# Mutating a nanobody against a DUF732 protein

A tyrosine, set just after a glycine in a short loop between two helices, was the most distinctive residue of the site examined on the DUF732 domain-containing protein of *Mycobacteroides abscessus*. The flanking helices mixed methionines and aliphatic side chains with polar ones.

Target sequence: MIRSITAAVVLALAFSPKAFADALDDQFVEHLRSVGIKVADSHMLVGNTAKTVCQMSQMGYGRAILVGAVQQDYPEYSDQTAGRFVSVAINNYCPS

Starting nanobody (VHH) sequence: QVQLQESGGGLVQAGGSLRLSCAVSGSTVNKYIMDWYRQAPGKQRELVASLLSRGFTSYADSVKGRFTITRDNAKNTVYLQMNSLKPEDTAVYYCHAGPQLRFRYGDGYQYWGQGTQVTVSS

Folding the sequences together gives this model.
Amino acid sequence: MIRSITAAVVLALAFSPKAFADALDDQFVEHLRSVGIKVADSHMLVGNTAKTVCQMSQMGYGRAILVGAVQQDYPEYSDQTAGRFVSVAINNYCPS
Amino acid sequence: QVQLQESGGGLVQAGGSLRLSCAVSGSTVNKYIMDWYRQAPGKQRELVASLLSRGFTSYADSVKGRFTITRDNAKNTVYLQMNSLKPEDTAVYYCHAGPQLRFRYGDGYQYWGQGTQVTVSS
Repeated sequence: MIRSITAAVVLALAFSPKAFADALDDQFVEHLRSVGIKVADSHMLVGNTAKTVCQMSQMGYGRAILVGAVQQDYPEYSDQTAGRFVSVAINNYCPS
Repeated sequence: QVQLQESGGGLVQAGGSLRLSCAVSGSTVNKYIMDWYRQAPGKQRELVASLLSRGFTSYADSVKGRFTITRDNAKNTVYLQMNSLKPEDTAVYYCHAGPQLRFRYGDGYQYWGQGTQVTVSS
């Protein structure tokens, strides 16, 4: 009588928080482009600006400061473009 | 290891002036949006002034025209010049280094000073 011991090896795939964050940055850049914002910087650095905008919004910084912060990183953005960036950043990175 | 140390607080008569200083150590001041907050007894801490590295500033309505935030990169120090002081300006004033743009998101770091008392008597 042959007893087969089947060891069920459960491979727990470690989901990297960094890979998930990278996907969010890629999604954010696509959203910016879909509304006509030119993105020439790395997706990570653009995403970092946007995440910081969200943090600042939650800390009570007014919109004028948020627009200025975006333009500090991207001085080529007009007030209108930077304002649109702020709105998309809040929509994509701030908790609902 | 980033530390903010406020100084220059004290007792002043209404209409008077004070200059607060915030010395930054462990990092360079121009990496941050530098802010001053204040907290009066029994009130929430409120944002008073902000300075971006490119010189863009913002002020609470209650202090516009009276308070000026500046930075000295060589001394790694931020200042709050407070003129035409009123009794309602009485509070503990805190220096704050806001979240960094671009390069440090994900670390979650922002930094607070210990506070300096400003008391404006009538």

All structures and effects on binding were computed rather than measured. Residues were numbered sequentially along each chain, not by an antibody scheme. Every mutation was made in the binder, and each variant was compared with the best design up to that point, termed the reference.

## Variant 1: p.Ile33Ser

The starting design could not be placed reliably on the target, so Ile33 in CDR1 had no assignable contacts. The prediction flagged p.Ile33Ser as probably looser than the reference. Its placement was also uncertain, which left the decline unexplained, and isoleucine was kept.

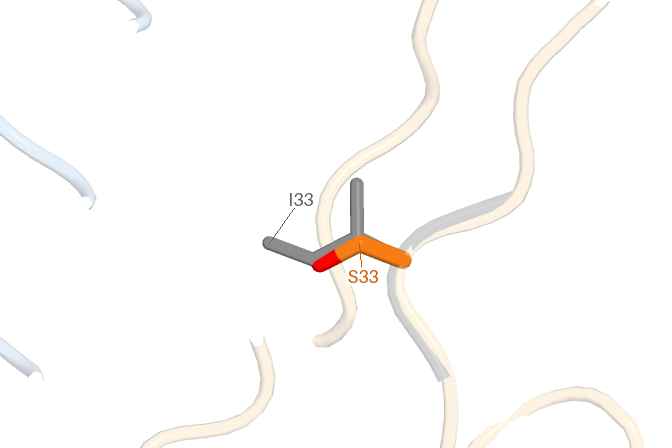
The p.Ile33Ser site with the old binder overlaid on the new pose, the old side chain in gray and the new in orange; target residues, otherwise blue, were too distant to draw. In every panel, a dashed line is a polar contact in that particular model; a bond that most other predictions lack is treated as absent in the text.

## Variant 2: p.Leu101Tyr

Leu101 in CDR3, likewise without defined partners, became a larger, aromatic tyrosine. The variant's predicted affinity was essentially maintained. No dependable binding mode emerged, and the mutation was dropped.

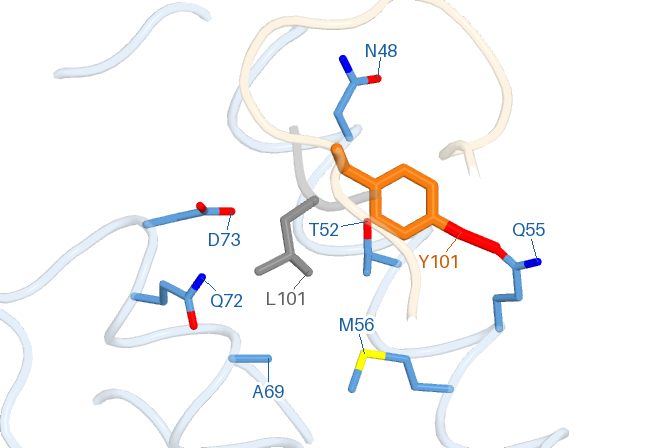
The p.Leu101Tyr site among target residues including Thr52, Met56, Ala69 and Asp73.

## Variant 3: p.Tyr105Pro

Proline replaced Tyr105, another CDR3 residue whose contacts were unresolved. The computed outcome for binding was no appreciable change. Proline restricts the backbone, but the complex remained ill defined and the reference stood.

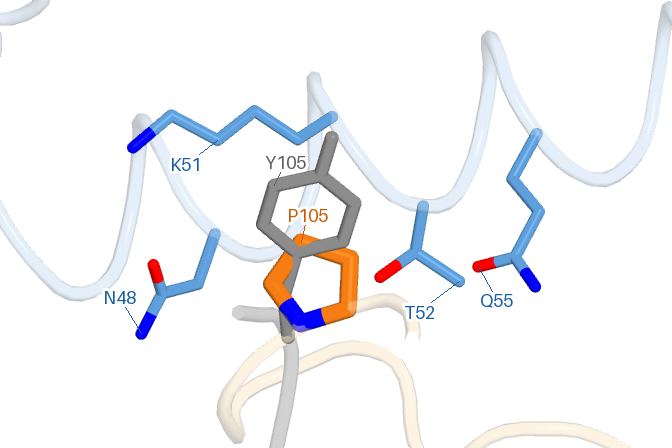
The p.Tyr105Pro site with target Asn48, Lys51, Thr52 and Gln55.

## Variant 4: p.Leu52Met + p.Tyr105Leu

Leu52 in CDR2 became methionine and Tyr105 became leucine; neither had known partners. Next to the reference, this variant was predicted to bind about equally well. Its orientation on the target stayed unsettled, and neither mutation was retained.

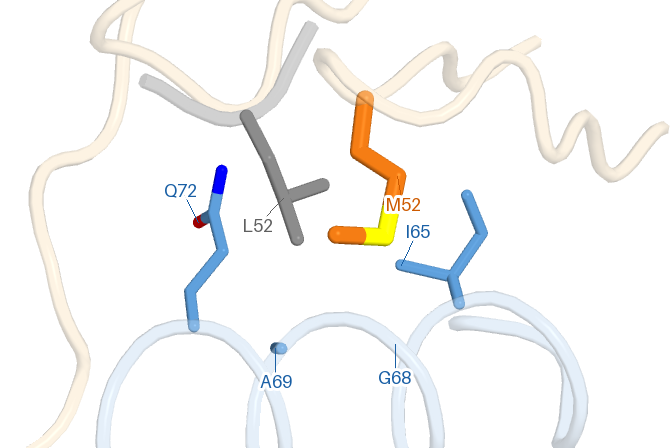
The p.Leu52Met site with target Ile65, Gly68, Ala69 and Gln72.

## Variant 5: p.Arg54Thr + p.Arg104Gly

Two arginines with undetermined contacts were replaced, Arg54 in CDR2 by threonine and Arg104 in CDR3 by glycine. The pair was flagged as probably binding far more tightly in the model, and the variant became the reference.

The binder could now be placed, although Thr54 only grazed target Gln72 and Gly104 only grazed target Thr52. Removing bulk or positive charge, or freeing the CDR3 backbone, may have let neighboring residues settle against the helices. Neither mutation could be credited alone.

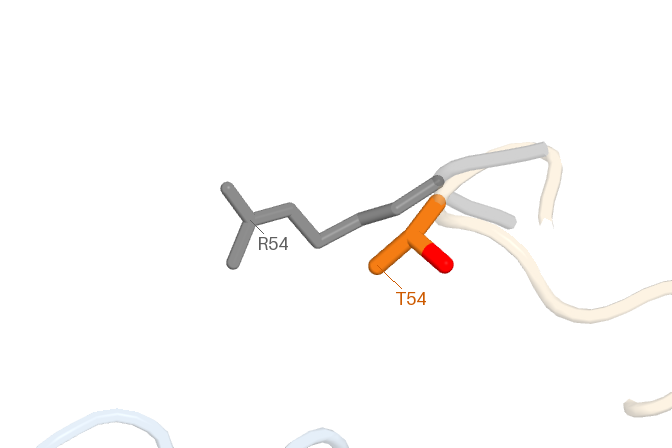
The p.Arg54Thr site with the old binder overlaid on the new pose and no target residue near enough to draw.

## Variant 6: p.Tyr105Trp

Tyr105, which now lay against target Thr52, Gln55, Met56 and Met59, was enlarged to tryptophan. The variant's predicted affinity increased, and the mutation was carried forward.

Trp105 kept the packing on target Thr52, Met56 and Met59, reached the target's loop tyrosine, Tyr61, and engaged target Gln55 through a backbone hydrogen bond instead of packing. Binder Leu101 lost its contact with target Val70. The broader indole probably covered this methionine-rich patch more fully. The earlier tolerance of proline and leucine here had been seen only in binders lacking a defined interface.

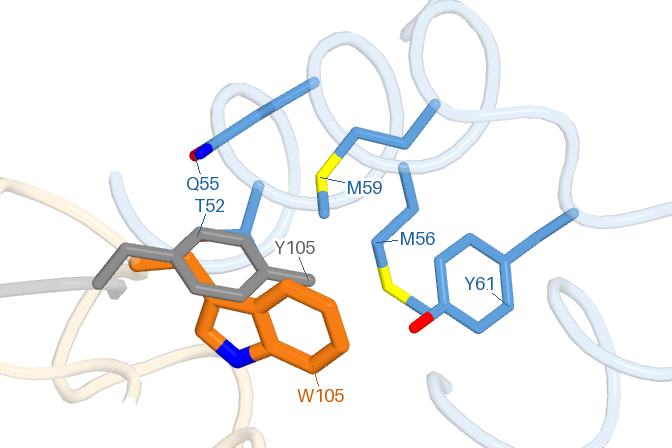
The p.Tyr105Trp site with target Thr52, Gln55, Met56, Met59 and Tyr61.

## Variant 7: p.Tyr32Ile + p.Gln100Ile

Isoleucine replaced both Tyr32 in CDR1, which had no persistent target contact, and Gln100 in CDR3, which brushed target Asp73. The computed outcome was a large decline in binding, and the pair was rejected.

Contacts at both positions were unchanged, but binder Trp105 exchanged its backbone hydrogen bond to target Gln55 for packing. This variant alone could not show which mutation was responsible.

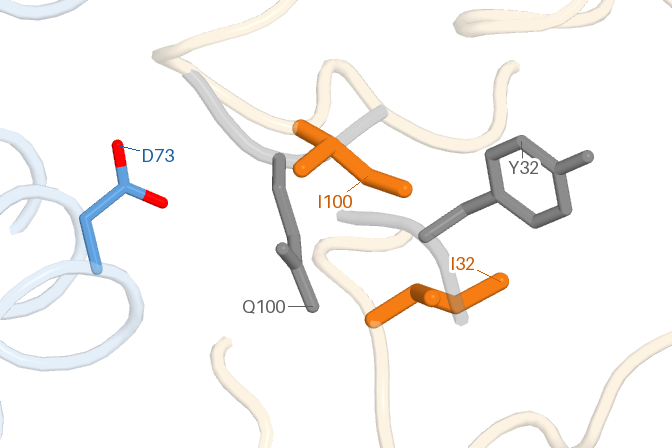
The p.Tyr32Ile + p.Gln100Ile sites with target Asp73.

## Variant 8: p.Gln100Ile

Gln100, in marginal contact with target Asp73, was next mutated alone. Compared with the reference, the variant was predicted to bind worse, and it was set aside.

Ile100 still only skimmed target Asp73. Binder Pro99 gained packing on target Thr52 and Met56, as did binder Leu101 on target Val70. However, binder Leu52 left target Gln72, and backbone hydrogen bonds from binder Leu101 and Trp105 to target Asp73 and Gln55, respectively, disappeared. A β-branched residue may have shifted CDR3, trading hydrogen bonds for less useful packing.

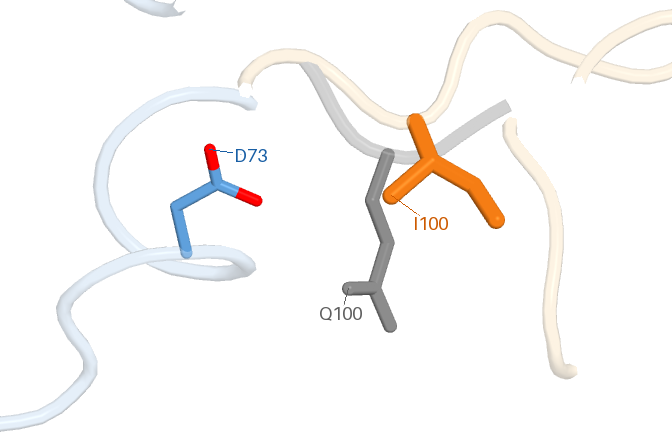
The p.Gln100Ile site with target Asp73.

## Variant 9: p.Tyr32Ile

Tyr32, with no lasting partner on the target, was also mutated alone. The prediction flagged p.Tyr32Ile as probably far looser than the reference, and tyrosine was kept. Ile32 made no steady contact either, so the contacts did not explain the loss. The aromatic ring might have supported the binder's own loops.

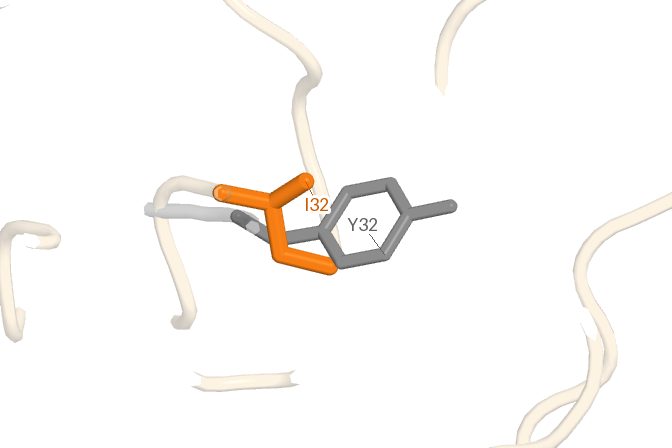
The p.Tyr32Ile site, with no target residue within drawing distance.

## Variant 10: p.Gln100Ile + p.Tyr109Asp

Gln100, at the edge of target Asp73, became isoleucine, while Tyr109, a CDR3 residue without stable target contacts, became aspartate. Predicted affinity was roughly maintained, and the reference was unchanged.

Ile100 lightly touched target Gln72 and Asp73, Asp109 found no regular partner, and binder Ile33 gained packing on target Gln72. Since p.Gln100Ile alone had been unfavorable, the aspartate appeared to offset it.

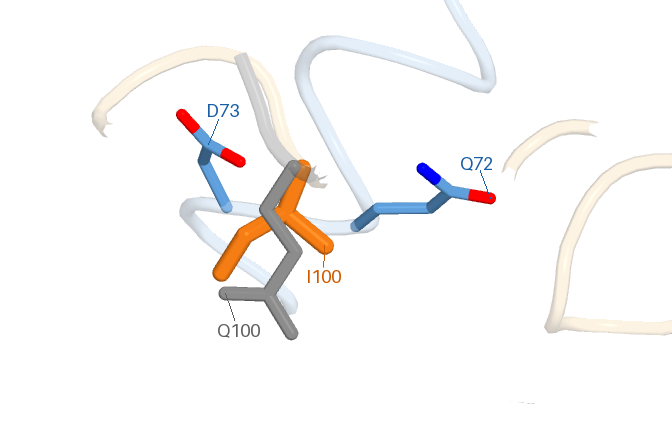
The p.Gln100Ile site with target Gln72 and Asp73.

## Variant 11: p.Gly104Gln

Glutamine replaced Gly104, which had just reached target Thr52. The modelled outcome was a steep decline in binding, so glycine stayed.

Gln104 held no steady contact. Binder Tyr37 lost its hydrogen bond to target Tyr61, and binder Leu101 lost both its backbone hydrogen bond to target Thr52 and its packing on target Met56. New packing of binder Ile33 and Pro99 on target Met56, and of binder Arg102 on target Tyr74, did not compensate. The loop probably needed glycine's small size or conformational freedom, consistent with the poor showing of designs bearing arginine here.

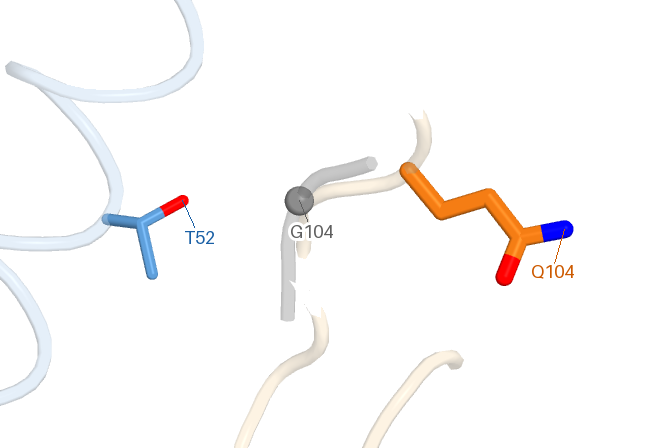
The p.Gly104Gln site with target Thr52.

## Variant 12: p.Leu101Ile

Leu101, here exchanged for its isomer, had nestled among target Thr49, Thr52, Met56 and Ala69, with backbone hydrogen bonds to target Thr52 and Asp73. Next to the reference, the variant was predicted to bind worse, and it was discarded.

Ile101 preserved those hydrogen bonds but swapped target Met56 for Val70, while binder Arg102 lost its salt bridge to target Asp73. With hydrophobicity nearly unchanged, side-chain shape was the likely cause.

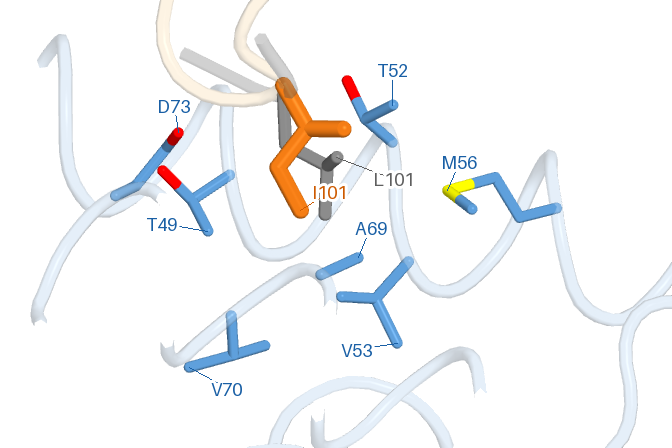
The p.Leu101Ile site among target residues including Thr49, Thr52, Met56, Ala69 and Val70.

## Variant 13: p.Leu101Thr

The same leucine, packed between the two target helices, became a smaller, polar threonine. The model flagged this variant as probably far looser, and leucine was retained.

Thr101 kept only a glancing contact with target Asp73. Also lost were binder Tyr37's hydrogen bond to target Tyr61, binder Leu52's packing on target Gln72 and binder Arg102's salt bridge to target Asp73, although binder Trp105 gained packing on target Lys51. Threonine shares isoleucine's β-branch but offers less nonpolar surface, which plausibly explained the heavier penalty.

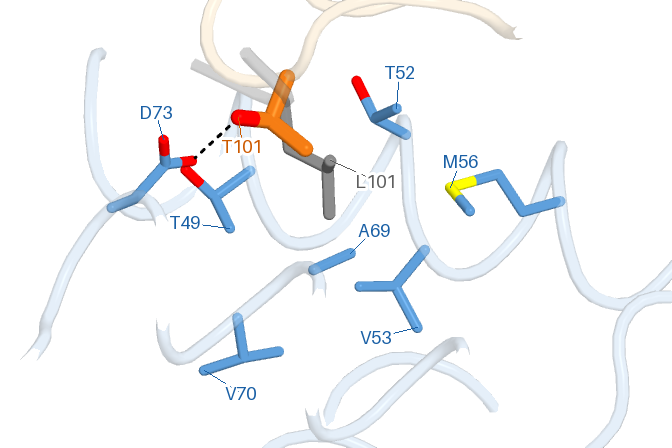
The p.Leu101Thr site among target residues including Thr49, Thr52, Met56, Ala69 and Asp73.

## Variant 14: p.Lys31Arg

Lys31 in CDR1, which had no consistent target contact, became arginine. Computed affinity was about the same. Arginine preserved the charge and likewise did not engage the target, so there was probably little to gain or lose, and it was not adopted.

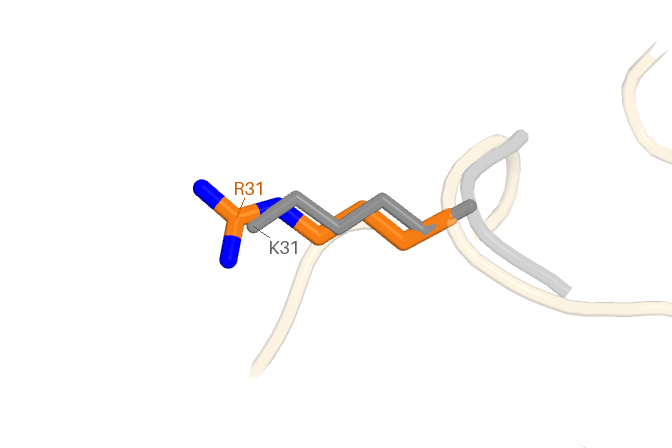
The p.Lys31Arg site, with no target residue close enough to show.

## Variant 15: p.Tyr109Asp

Tyr109, which lacked a stable target partner, was changed to aspartate on its own. The predicted outcome for binding was an improvement, and this variant became the reference.

Asp109 formed no lasting contact, so direct interactions did not account for the gain. An effect on CDR3 conformation or overall charge was possible. The result supported the view that opposing effects had cancelled in variant 10.

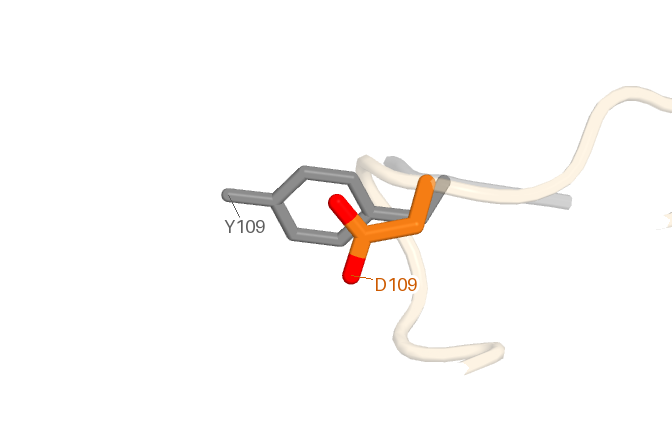
The p.Tyr109Asp site, with no target residue near enough to draw.

## Variant 16: p.Thr28Ile + p.Tyr32Ile

Thr28 and Tyr32 in CDR1, neither in steady contact with the target, both became isoleucine. Beside the new reference, the variant was expected to bind far worse, and it was rejected. Ile28 remained unengaged and Ile32 merely brushed target Gln72. Because p.Tyr32Ile had already been very costly alone, no effect could be assigned to p.Thr28Ile.

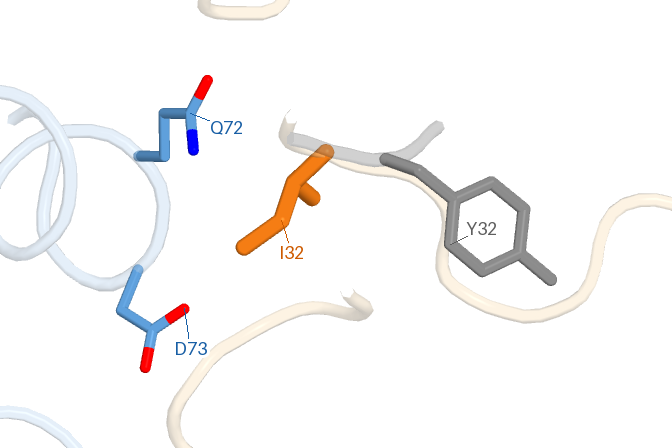
The p.Tyr32Ile site with target Gln72 and Asp73.

## Variant 17: p.Tyr32Ile

Tyr32, still without a regular target partner, was mutated singly again, now with Asp109 present. The prediction flagged it as probably far looser, and the reference stood.

Ile32 made no persistent contact. Binder Ile33 gained packing on target Met56, as did binder Ser53 and Thr54 on target Gln72. Meanwhile, binder Tyr37 lost its hydrogen bond and packing with target Tyr61, and binder Leu101 lost its backbone hydrogen bond to target Thr52. These scattered changes suggested an indirect, structural role for Tyr32.

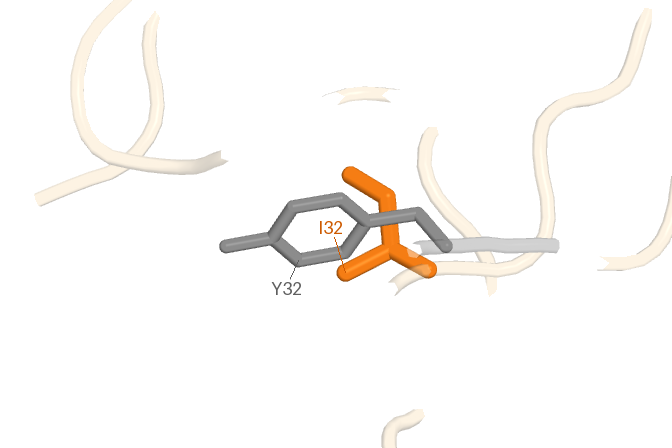
The p.Tyr32Ile site, with all target residues too distant to draw.

## Variant 18: p.Ile33Ser

Ile33, now lightly touching target Met56, Ala69 and Gln72, was again changed to serine. Predicted affinity decreased sharply, and the mutation was dropped. The binder could no longer be positioned with confidence. Despite its slight contacts, isoleucine may have supplied nonpolar bulk that shaped the binding surface, in keeping with variant 1.

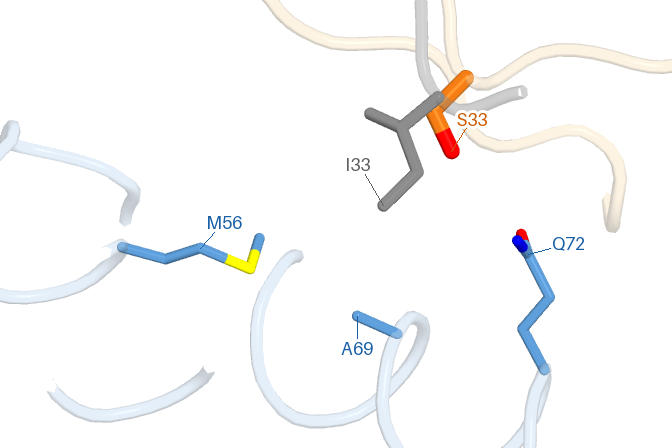
The p.Ile33Ser site with target Met56, Ala69 and Gln72.

## Variant 19: p.Ser53Asp + p.Gln100Ile

Aspartate replaced Ser53 in CDR2, whose backbone and side chain both hydrogen-bonded to target Gln72, and isoleucine replaced Gln100, which skimmed target Asp73. The computed outcome was a decline in binding, and neither mutation was kept.

Asp53 rested against target Gln72 without those hydrogen bonds, Ile100 still grazed target Asp73, and binder Arg102 lost its packing on target Leu45. The missing bonds may have mattered, but p.Gln100Ile had been unfavorable alone, so the aspartate's share remained unknown.

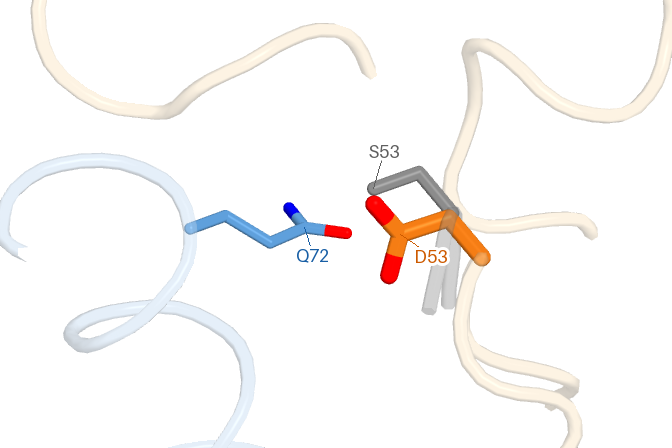
The p.Ser53Asp site with target Gln72.

## The resulting design

The best design overall was variant 15, carrying p.Arg54Thr + p.Arg104Gly + p.Tyr105Trp + p.Tyr109Asp. It was predicted to bind far better than the starting nanobody, through a confidently modelled interface.

Final sequence: QVQLQESGGGLVQAGGSLRLSCAVSGSTVNKYIMDWYRQAPGKQRELVASLLSTGFTSYADSVKGRFTITRDNAKNTVYLQMNSLKPEDTAVYYCHAGPQLRFGWGDGDQYWGQGTQVTVSS

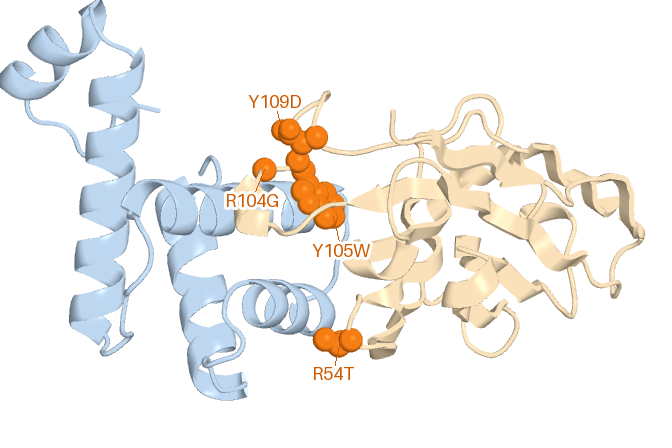
The whole final complex, with the target in pale blue, the binder in pale orange and side chains differing from the start as orange spheres.

## What the predictions favored

The predictions favored a CDR3 that brought well-fitted nonpolar side chains to the target's helices. Binder position 101 called for leucine, seated among target Thr49, Thr52, Met56 and Ala69 and secured by backbone hydrogen bonds. Position 105 suited a large aromatic, with tryptophan spanning target Thr52, Met56, Met59 and Tyr61. Between them, binder Arg102 formed a salt bridge with target Asp41 in the final model and hydrogen-bonded to target Asn48 and Asp73, although it was never varied.

Target Tyr61 was further held by hydrogen bonds and packing from binder Asp35 and framework Tyr37, and by packing from framework Leu47. In CDR2, binder Ser50, Leu52, Phe56 and Ser58 gathered around target Ile65, while the small, polar binder Ser53 hydrogen-bonded to target Gln72. These roles rested on modelled contacts rather than isolated mutations.

Binder residues with little direct contact mattered too: the predictions favored tyrosine at 32, isoleucine at 33, glutamine at 100, glycine at 104 and aspartate at 109, while threonine at 54 was supported only together with Gly104. They argued against a long side chain at 104, isoleucine at 32 or 100, serine at 33, and β-branched residues at 101, especially the polar threonine.